# A minibinder against a Caulobacteraceae phage tail assembly protein

Target, a phage tail assembly protein from Caulobacteraceae (possibly a single domain of it): MTDTVFTTVEFEEGFKRGDETITKVQLRRPMAGELRGLSTMDVIRQEYAAIEKLTPRISMPALTIADVANLSAPDFLELGNAIADFFMSRQSREKAGL

Starting design, a 94-residue minibinder: SNFDDPEDAGNYTEEDKEELIARIREVIEELKELRRKSTDPRLNRNIRNAIQQLKILAFIVFIEGPDSLARYYRNFRALKAVAEALVAEFEAQQ

Here is the predicted structure of the unmutated complex.
Amino acid sequence: MTDTVFTTVEFEEGFKRGDETITKVQLRRPMAGELRGLSTMDVIRQEYAAIEKLTPRISMPALTIADVANLSAPDFLELGNAIADFFMSRQSREKAGL
Amino acid sequence: SNFDDPEDAGNYTEEDKEELIARIREVIEELKELRRKSTDPRLNRNIRNAIQQLKILAFIVFIEGPDSLARYYRNFRALKAVAEALVAEFEAQQ
């Protein structure tokens, strides 16, 4: 049985939860259920609302909406780039000539 | 958008789309080469993120076709400028 693909995002500043600063999270590849209510193109384009809604569903430790809102702009870009990468699999990149 | 600019007139074709994607791929390859040379972790992070943003742009251009090319060409110009700045930063470090 093939497991879900995971990737690790390392934040430069990270975010606070209590007294702890968290700088590493794992993301699980989104399955169809986790994309409910979201536009795939909004996720790929890294629209804020799409990333905000998806991230809690696939992150370990699970980020809250507040955690996403407290990311620095460069850290949000890291998160969004990692998420978009799930939609640009090897097969998809080959179809686009990337 | 500047509709009076001949290059941004909105009469883009599939060939124009393919040309933009090819130009994006060229910048990606330049940045991959720059990443291979750079030992600065901060610069390497910025190069990696620029490469990913260019890949995302090429993917979107491919999916949406030529009708939106003016917007994506502007985005490409912005990312190319970022790439040029990263090259300049590397060269200043040598």

The binder meets the target mainly through its second helix. Toward one end of that helix, binder arginines face the target's acidic E12, D75 and E78. In the middle, polar side chains gather around target N81. Farther along, hydrophobic residues lie against target M41, I44, A84 and M88, and the following loop and third helix approach target R45.

All structures and mutation effects described here are inferred from computer predictions, not measured. Each step mutates the parent, meaning the best design so far.

## The edge near the target's C-terminus

Introduced into the binder, R25Y gives a lower predicted affinity. In the parent, R25 reaches from the first helix to rest against target G97, whereas the tyrosine finds no stable partner. A flexible arginine may follow the end of the target chain more easily than a rigid ring. The starting design remains the parent.

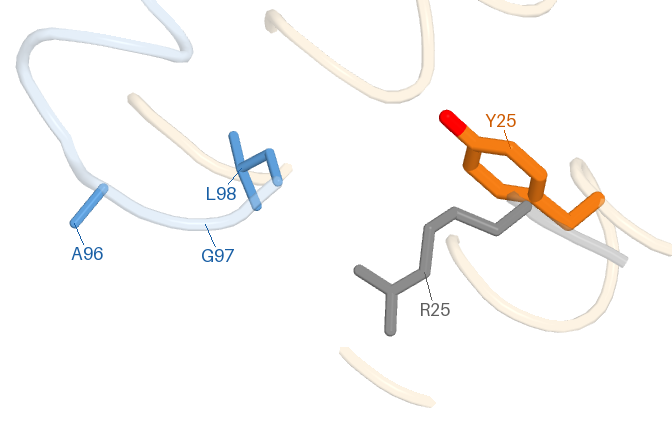
R25Y beside target A96, G97 and L98, with the old side chain in gray, the new one in orange and target residues in blue. Here and below, any dashes link polar atoms that lie close in one sampled model; the text counts only contacts that most of the models share.

## The second helix and the loop after it

Under N49I, predicted affinity for the target goes up. Binder N49 hydrogen-bonds to target E78 and N81, and the isoleucine exchanges those bonds for packing against target P74, L77 and E78. Its neighbours adjust: binder Q53 and I56 now lie against target N81, while binder Q52 loses its hydrogen bond to the N81 backbone and Q53 leaves target L77. Proline, leucine and the carbon stem of glutamate form a nonpolar surface, and covering it is probably worth more than the lost bonds. N49I is carried forward.

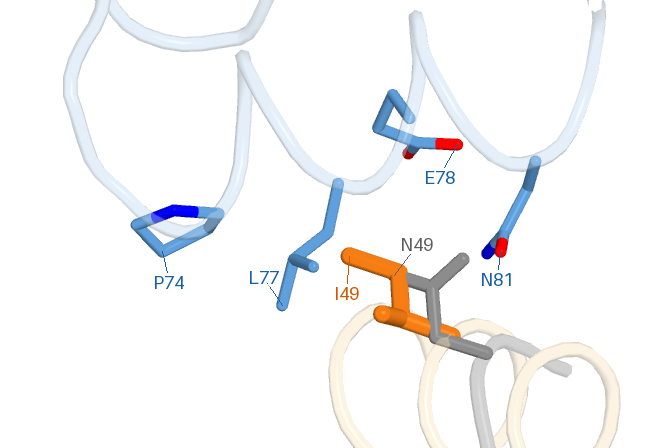
N49I with target P74, L77, E78 and N81.

Consider I56G. Relative to the parent, the binder's modelled affinity is sharply lowered. I56 sits in the second helix against target N81 and A84, and with glycine there the complex has no reliable predicted arrangement. Glycine removes the side chain and also tends to destabilize helices, so a close fit at the centre of the interface is probably lost. The parent keeps I56.

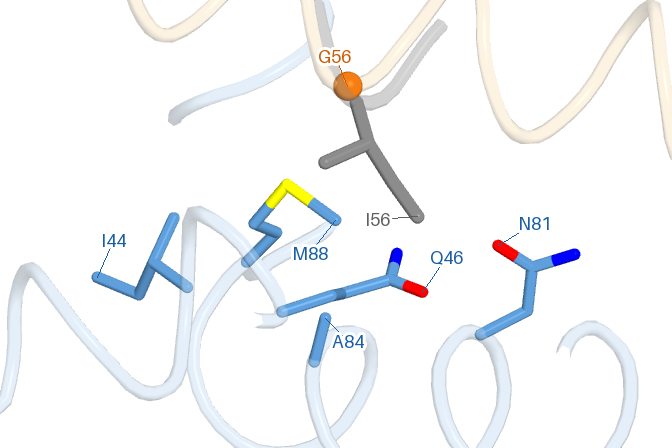
I56G with target I44, Q46, N81, A84 and M88.

Introduced into the binder, R45E gives a severely compromised predicted affinity. Binder R45, in the second helix, forms salt bridges with target E12, D75 and E78 and also lies along E78. The glutamate variant cannot be placed on the target with confidence. The likely cause is the loss of the positive charge that complements this acidic cluster, perhaps compounded by repulsion. The mutation is discarded.

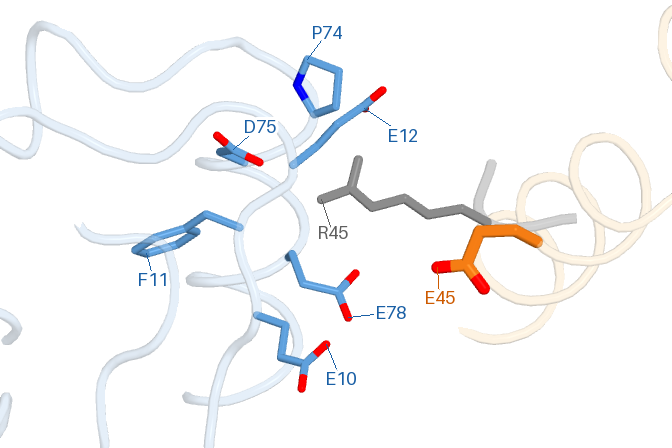
Binder R45E with target E10, F11, E12, P74, D75 and E78.

Under E64Y, computed affinity goes down steeply. From the loop after the second helix, binder E64 touches target M41 and pairs with target R45. With tyrosine, no dependable binding geometry emerges. The ring cannot supply the negative charge and may be too bulky for this corner, so E64 stays.

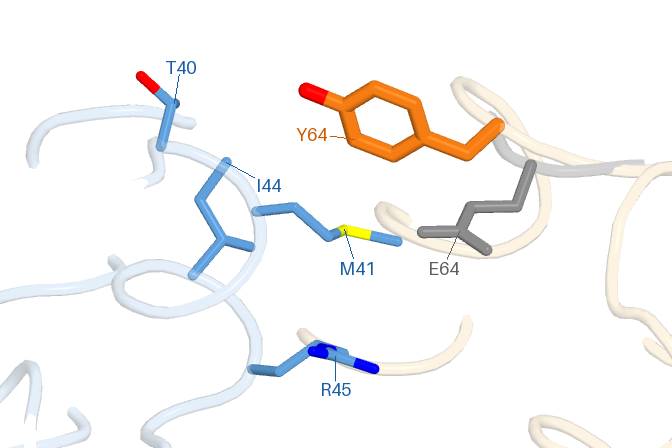
E64Y with target T40, M41, I44 and R45.

Consider I60F. Predicted affinity falls far below that of the parent. Binder I60, late in the second helix, nestles against target I44 and R45, and the phenylalanine leaves the binder's placement uncertain. Both side chains are hydrophobic, which suggests that size and shape are the difficulty: a flat ring may not fit where a compact, branched group does. I60 is retained.

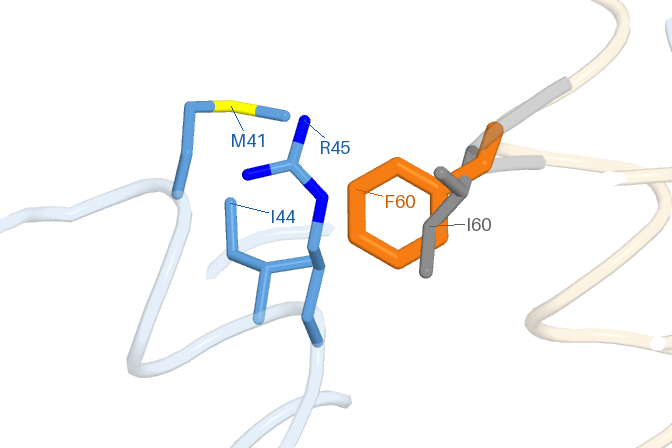
I60F with target M41, I44 and R45.

Introduced into the binder, Q53L gives a much weaker modelled affinity. From the middle of the second helix, Q53 hydrogen-bonds to target Q46 and N81 and also rests on N81. Leucine only grazes target Q46, L77 and N81. The glutamine amide can both donate and accept hydrogen bonds, and its removal probably leaves the target's amides poorly satisfied. The parent is unchanged.

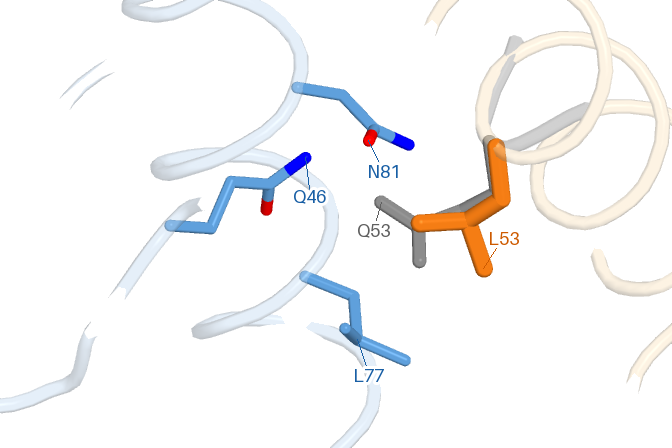
Q53L with target Q46, L77 and N81.

Under R48I, predicted affinity drops markedly. Binder R48, in the second helix, forms a salt bridge with target E78, whereas isoleucine makes no lasting contact. Binder R45 also stops lying along E78, although binder F59 gains contact with target F87. These changes do not establish the cause, but a branched hydrophobic residue may be ill suited to this charged rim. R48I is dropped.

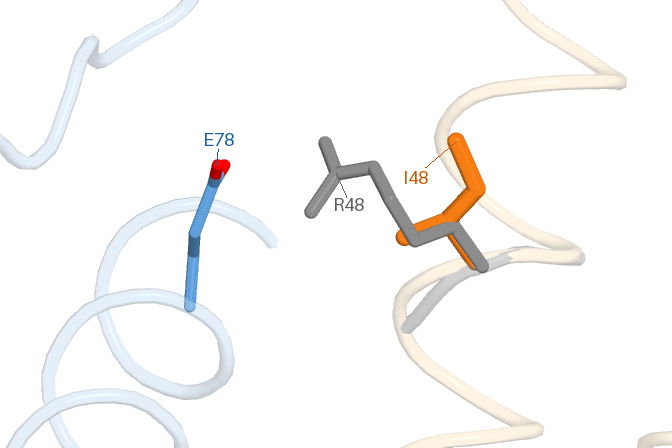
R48I with target E78.

Consider I56L. Relative to the parent, computed affinity is greatly lowered. The isoleucine's packing on target N81 and A84 gives way to a complex with no trustworthy orientation. Leucine has the same atoms but branches one carbon farther from the backbone, so the position appears to be sensitive to shape as well as volume. I56 remains.

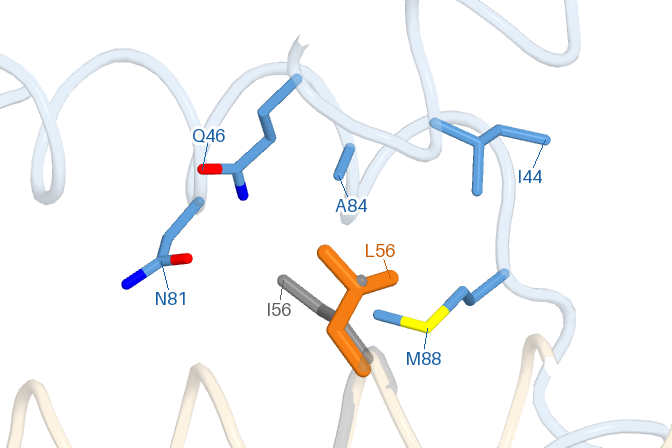
I56L with target I44, Q46, N81, A84 and M88.

Introduced into the binder, Q53Y gives a strongly compromised predicted affinity. The tyrosine does pack against target Q46, L77 and N81, but the glutamine's hydrogen bonds to Q46 and N81 are gone. Elsewhere, the backbone of binder I49 gains a hydrogen bond to target N81, and binder R71 loses a salt bridge with target E47. Together with Q53L, this suggests that packing does not replace the amide's polar bonds. The parent keeps Q53.

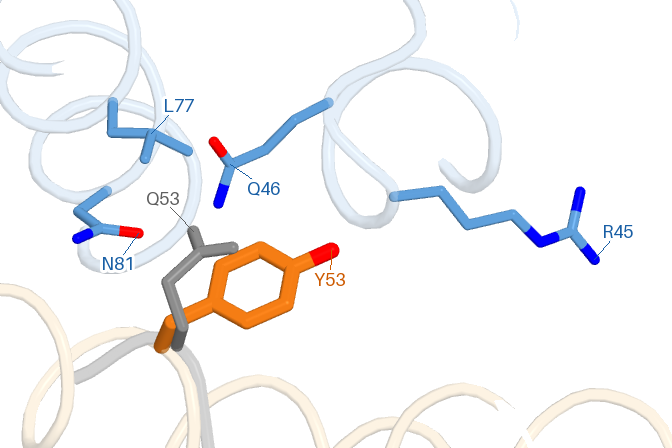
Q53Y with target R45, Q46, L77 and N81.

Under R48N, predicted affinity holds roughly steady. Like isoleucine, asparagine gives up the salt bridge with target E78 and makes no stable contact of its own. That bridge therefore appears dispensable, and its loss alone cannot account for R48I. The position may simply favor a polar side chain. With no clear gain, R48 stays in the parent.

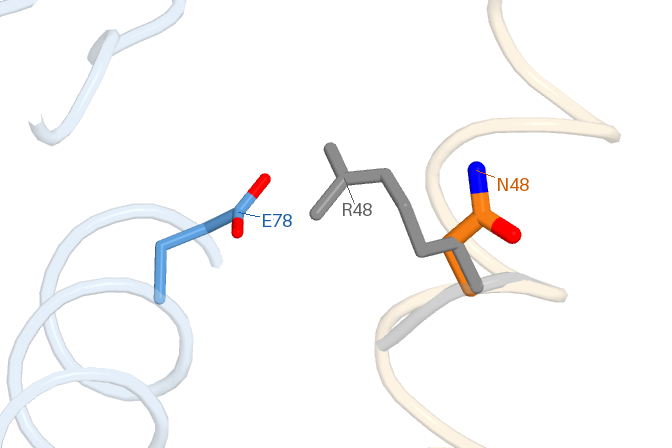
R48N with target E78.

Consider E64G. Against the parent, modelled affinity is lowered. Glycine loses both the contact with target M41 and the salt bridge with target R45. In the binder's third helix, R71 also parts from target E47, and Y72 loses a hydrogen bond to target R45. Both replacements of E64 remove its charge and both do worse, consistent with a useful ion pair, while the larger penalty for tyrosine may reflect its bulk. E64G is not kept.

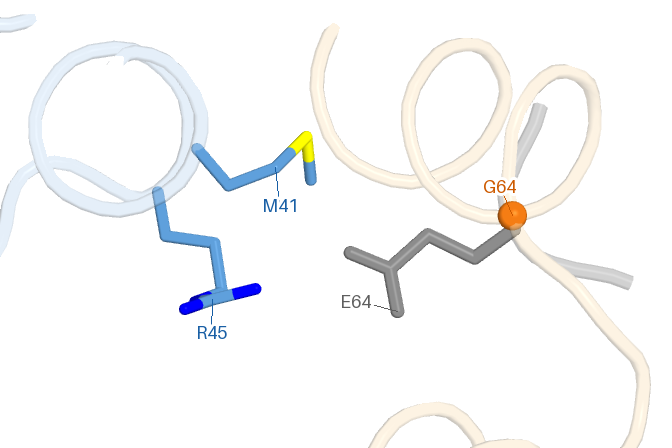
E64G with target M41 and R45.

Introduced into the binder, I56R gives a far lower predicted affinity. The packing on target N81 and A84 is lost, and the binder has no well-defined placement. A long, charged side chain is probably hard to accommodate in a snug site beside target A84 and M88. The isoleucine again stays.

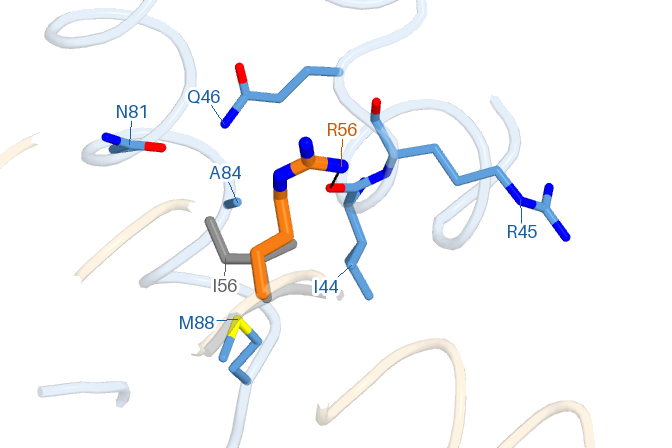
I56R with target I44, R45, Q46, N81, A84 and M88.

## The third helix

Under R71L, computed affinity is about the same. Binder R71 forms a salt bridge with target E47, but it also lies against target R45, bringing like charges together. Leucine engages neither. Removing an attraction and a repulsion at once may roughly balance out, or the position may contribute little. The parent retains R71.

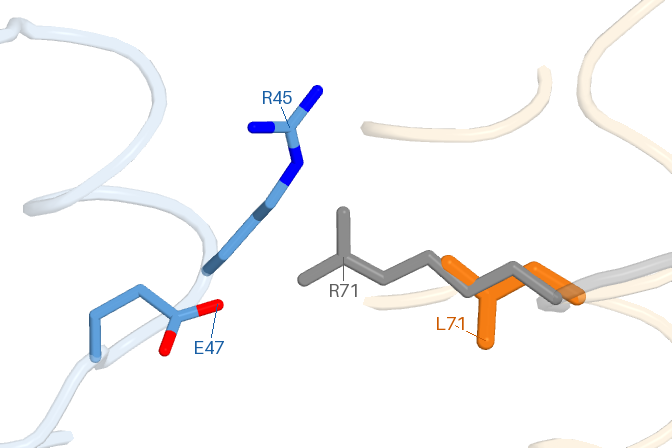
R71L with target R45 and E47.

## The second helix and its surroundings

Consider A50L. Relative to the parent, predicted affinity is raised. Neither alanine nor leucine at this second-helix position makes steady contact with the target. The gains appear elsewhere: the backbone of binder I49 hydrogen-bonds to target N81, and binder F59 meets target F87. Each of these contacts also appears in a much poorer variant, so they do not explain the result. Leucine may act indirectly, by improving packing within the binder. A50L joins N49I in the parent.

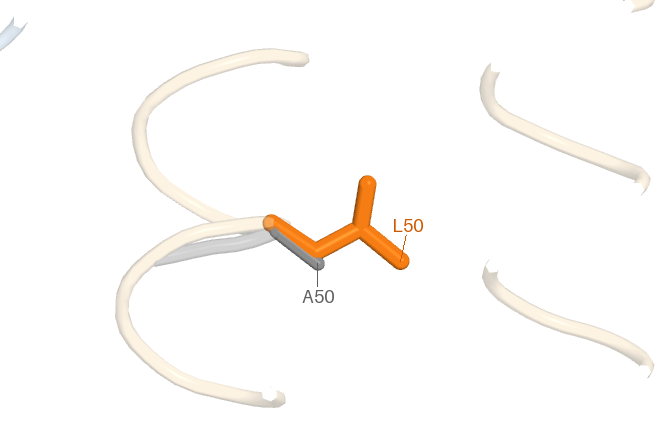
A50L, with no target residue close enough to be drawn.

Introduced into the binder, I56W gives a drastically reduced modelled affinity. The isoleucine's contacts with target N81 and A84 give way to another unresolved complex, and the large indole probably cannot fit between the helices. Smaller, differently branched, charged and aromatic replacements all fare badly here, pointing to a precise steric requirement. I56 is kept.

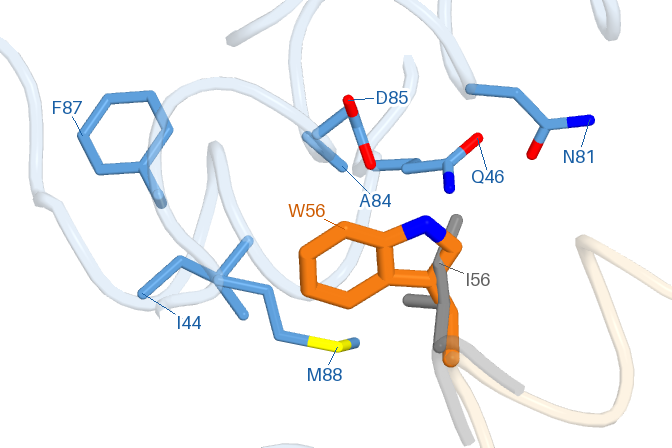
I56W with target I44, Q46, N81, A84, D85, F87 and M88.

Under R45G, predicted affinity goes down sharply. Glycine makes none of binder R45's contacts with target E12, D75 and E78. Farther away, binder F59 leaves target F87 and binder R71 leaves target R45. Since glycine adds no negative charge, repulsion is not needed for a large loss. The arginine itself appears to anchor the helix, although glycine may also weaken the helix directly. The parent keeps R45.

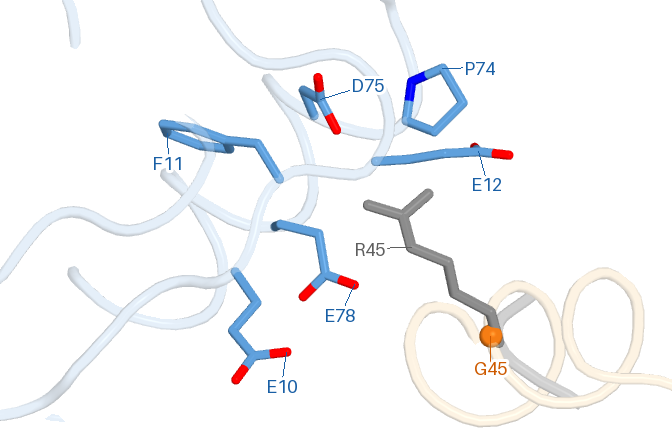
Binder R45G with target E10, F11, E12, P74, D75 and E78.

## The third helix beside target R45

Consider Y72D. Compared with the parent, the binder's predicted affinity is raised. Binder Y72 hydrogen-bonds to target R45, whereas the shorter aspartate only brushes it, so direct contacts do not explain the gain. A negative charge close to both target R45 and binder R71 might ease their repulsion, although no salt bridge from D72 to the target is seen. Y72D is carried forward.

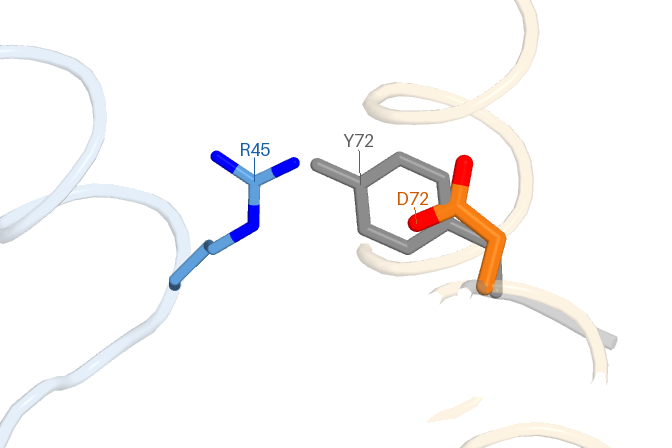
Y72D with target R45.

## The whole interface

The best design combines N49I, A50L and Y72D. Its predicted affinity is far above that of the starting design, and its interface is modelled with confidence.

Final sequence: SNFDDPEDAGNYTEEDKEELIARIREVIEELKELRRKSTDPRLNRNIRILIQQLKILAFIVFIEGPDSLARDYRNFRALKAVAEALVAEFEAQQ

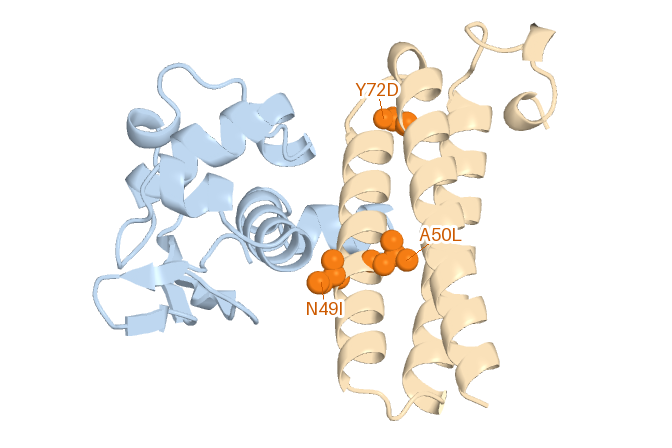
The final complex, with the target in pale blue, the binder in pale orange and the side chains that differ from the start as orange spheres.

The predictions favor a helix that presents positive charge, polar amides and closely fitted hydrophobic groups in turn. Binder position 45 calls for arginine against target E12, D75 and E78. Position 49 does better with isoleucine over target P74 and L77, and position 53 with glutamine bonding to target Q46 and N81. Isoleucine is favored at 56, against target N81, A84 and M88, and at 60, against target M41, I44 and R45. Binder F59 and F62 extend the hydrophobic contact toward the target's C-terminus, although neither is tested by mutation.

Around this core, the predictions favor glutamate at binder position 64 to pair with target R45, aspartate nearby at 72, arginine over tyrosine at 25, and leucine at 50, away from the target. Position 48 tolerates a polar asparagine and position 71 a leucine. The changes to avoid are removing the positive charge at 45 or the negative charge at 64, replacing the amide at 53, placing isoleucine at 48, enlarging 60 to a ring, and altering the shape of 56, even to leucine.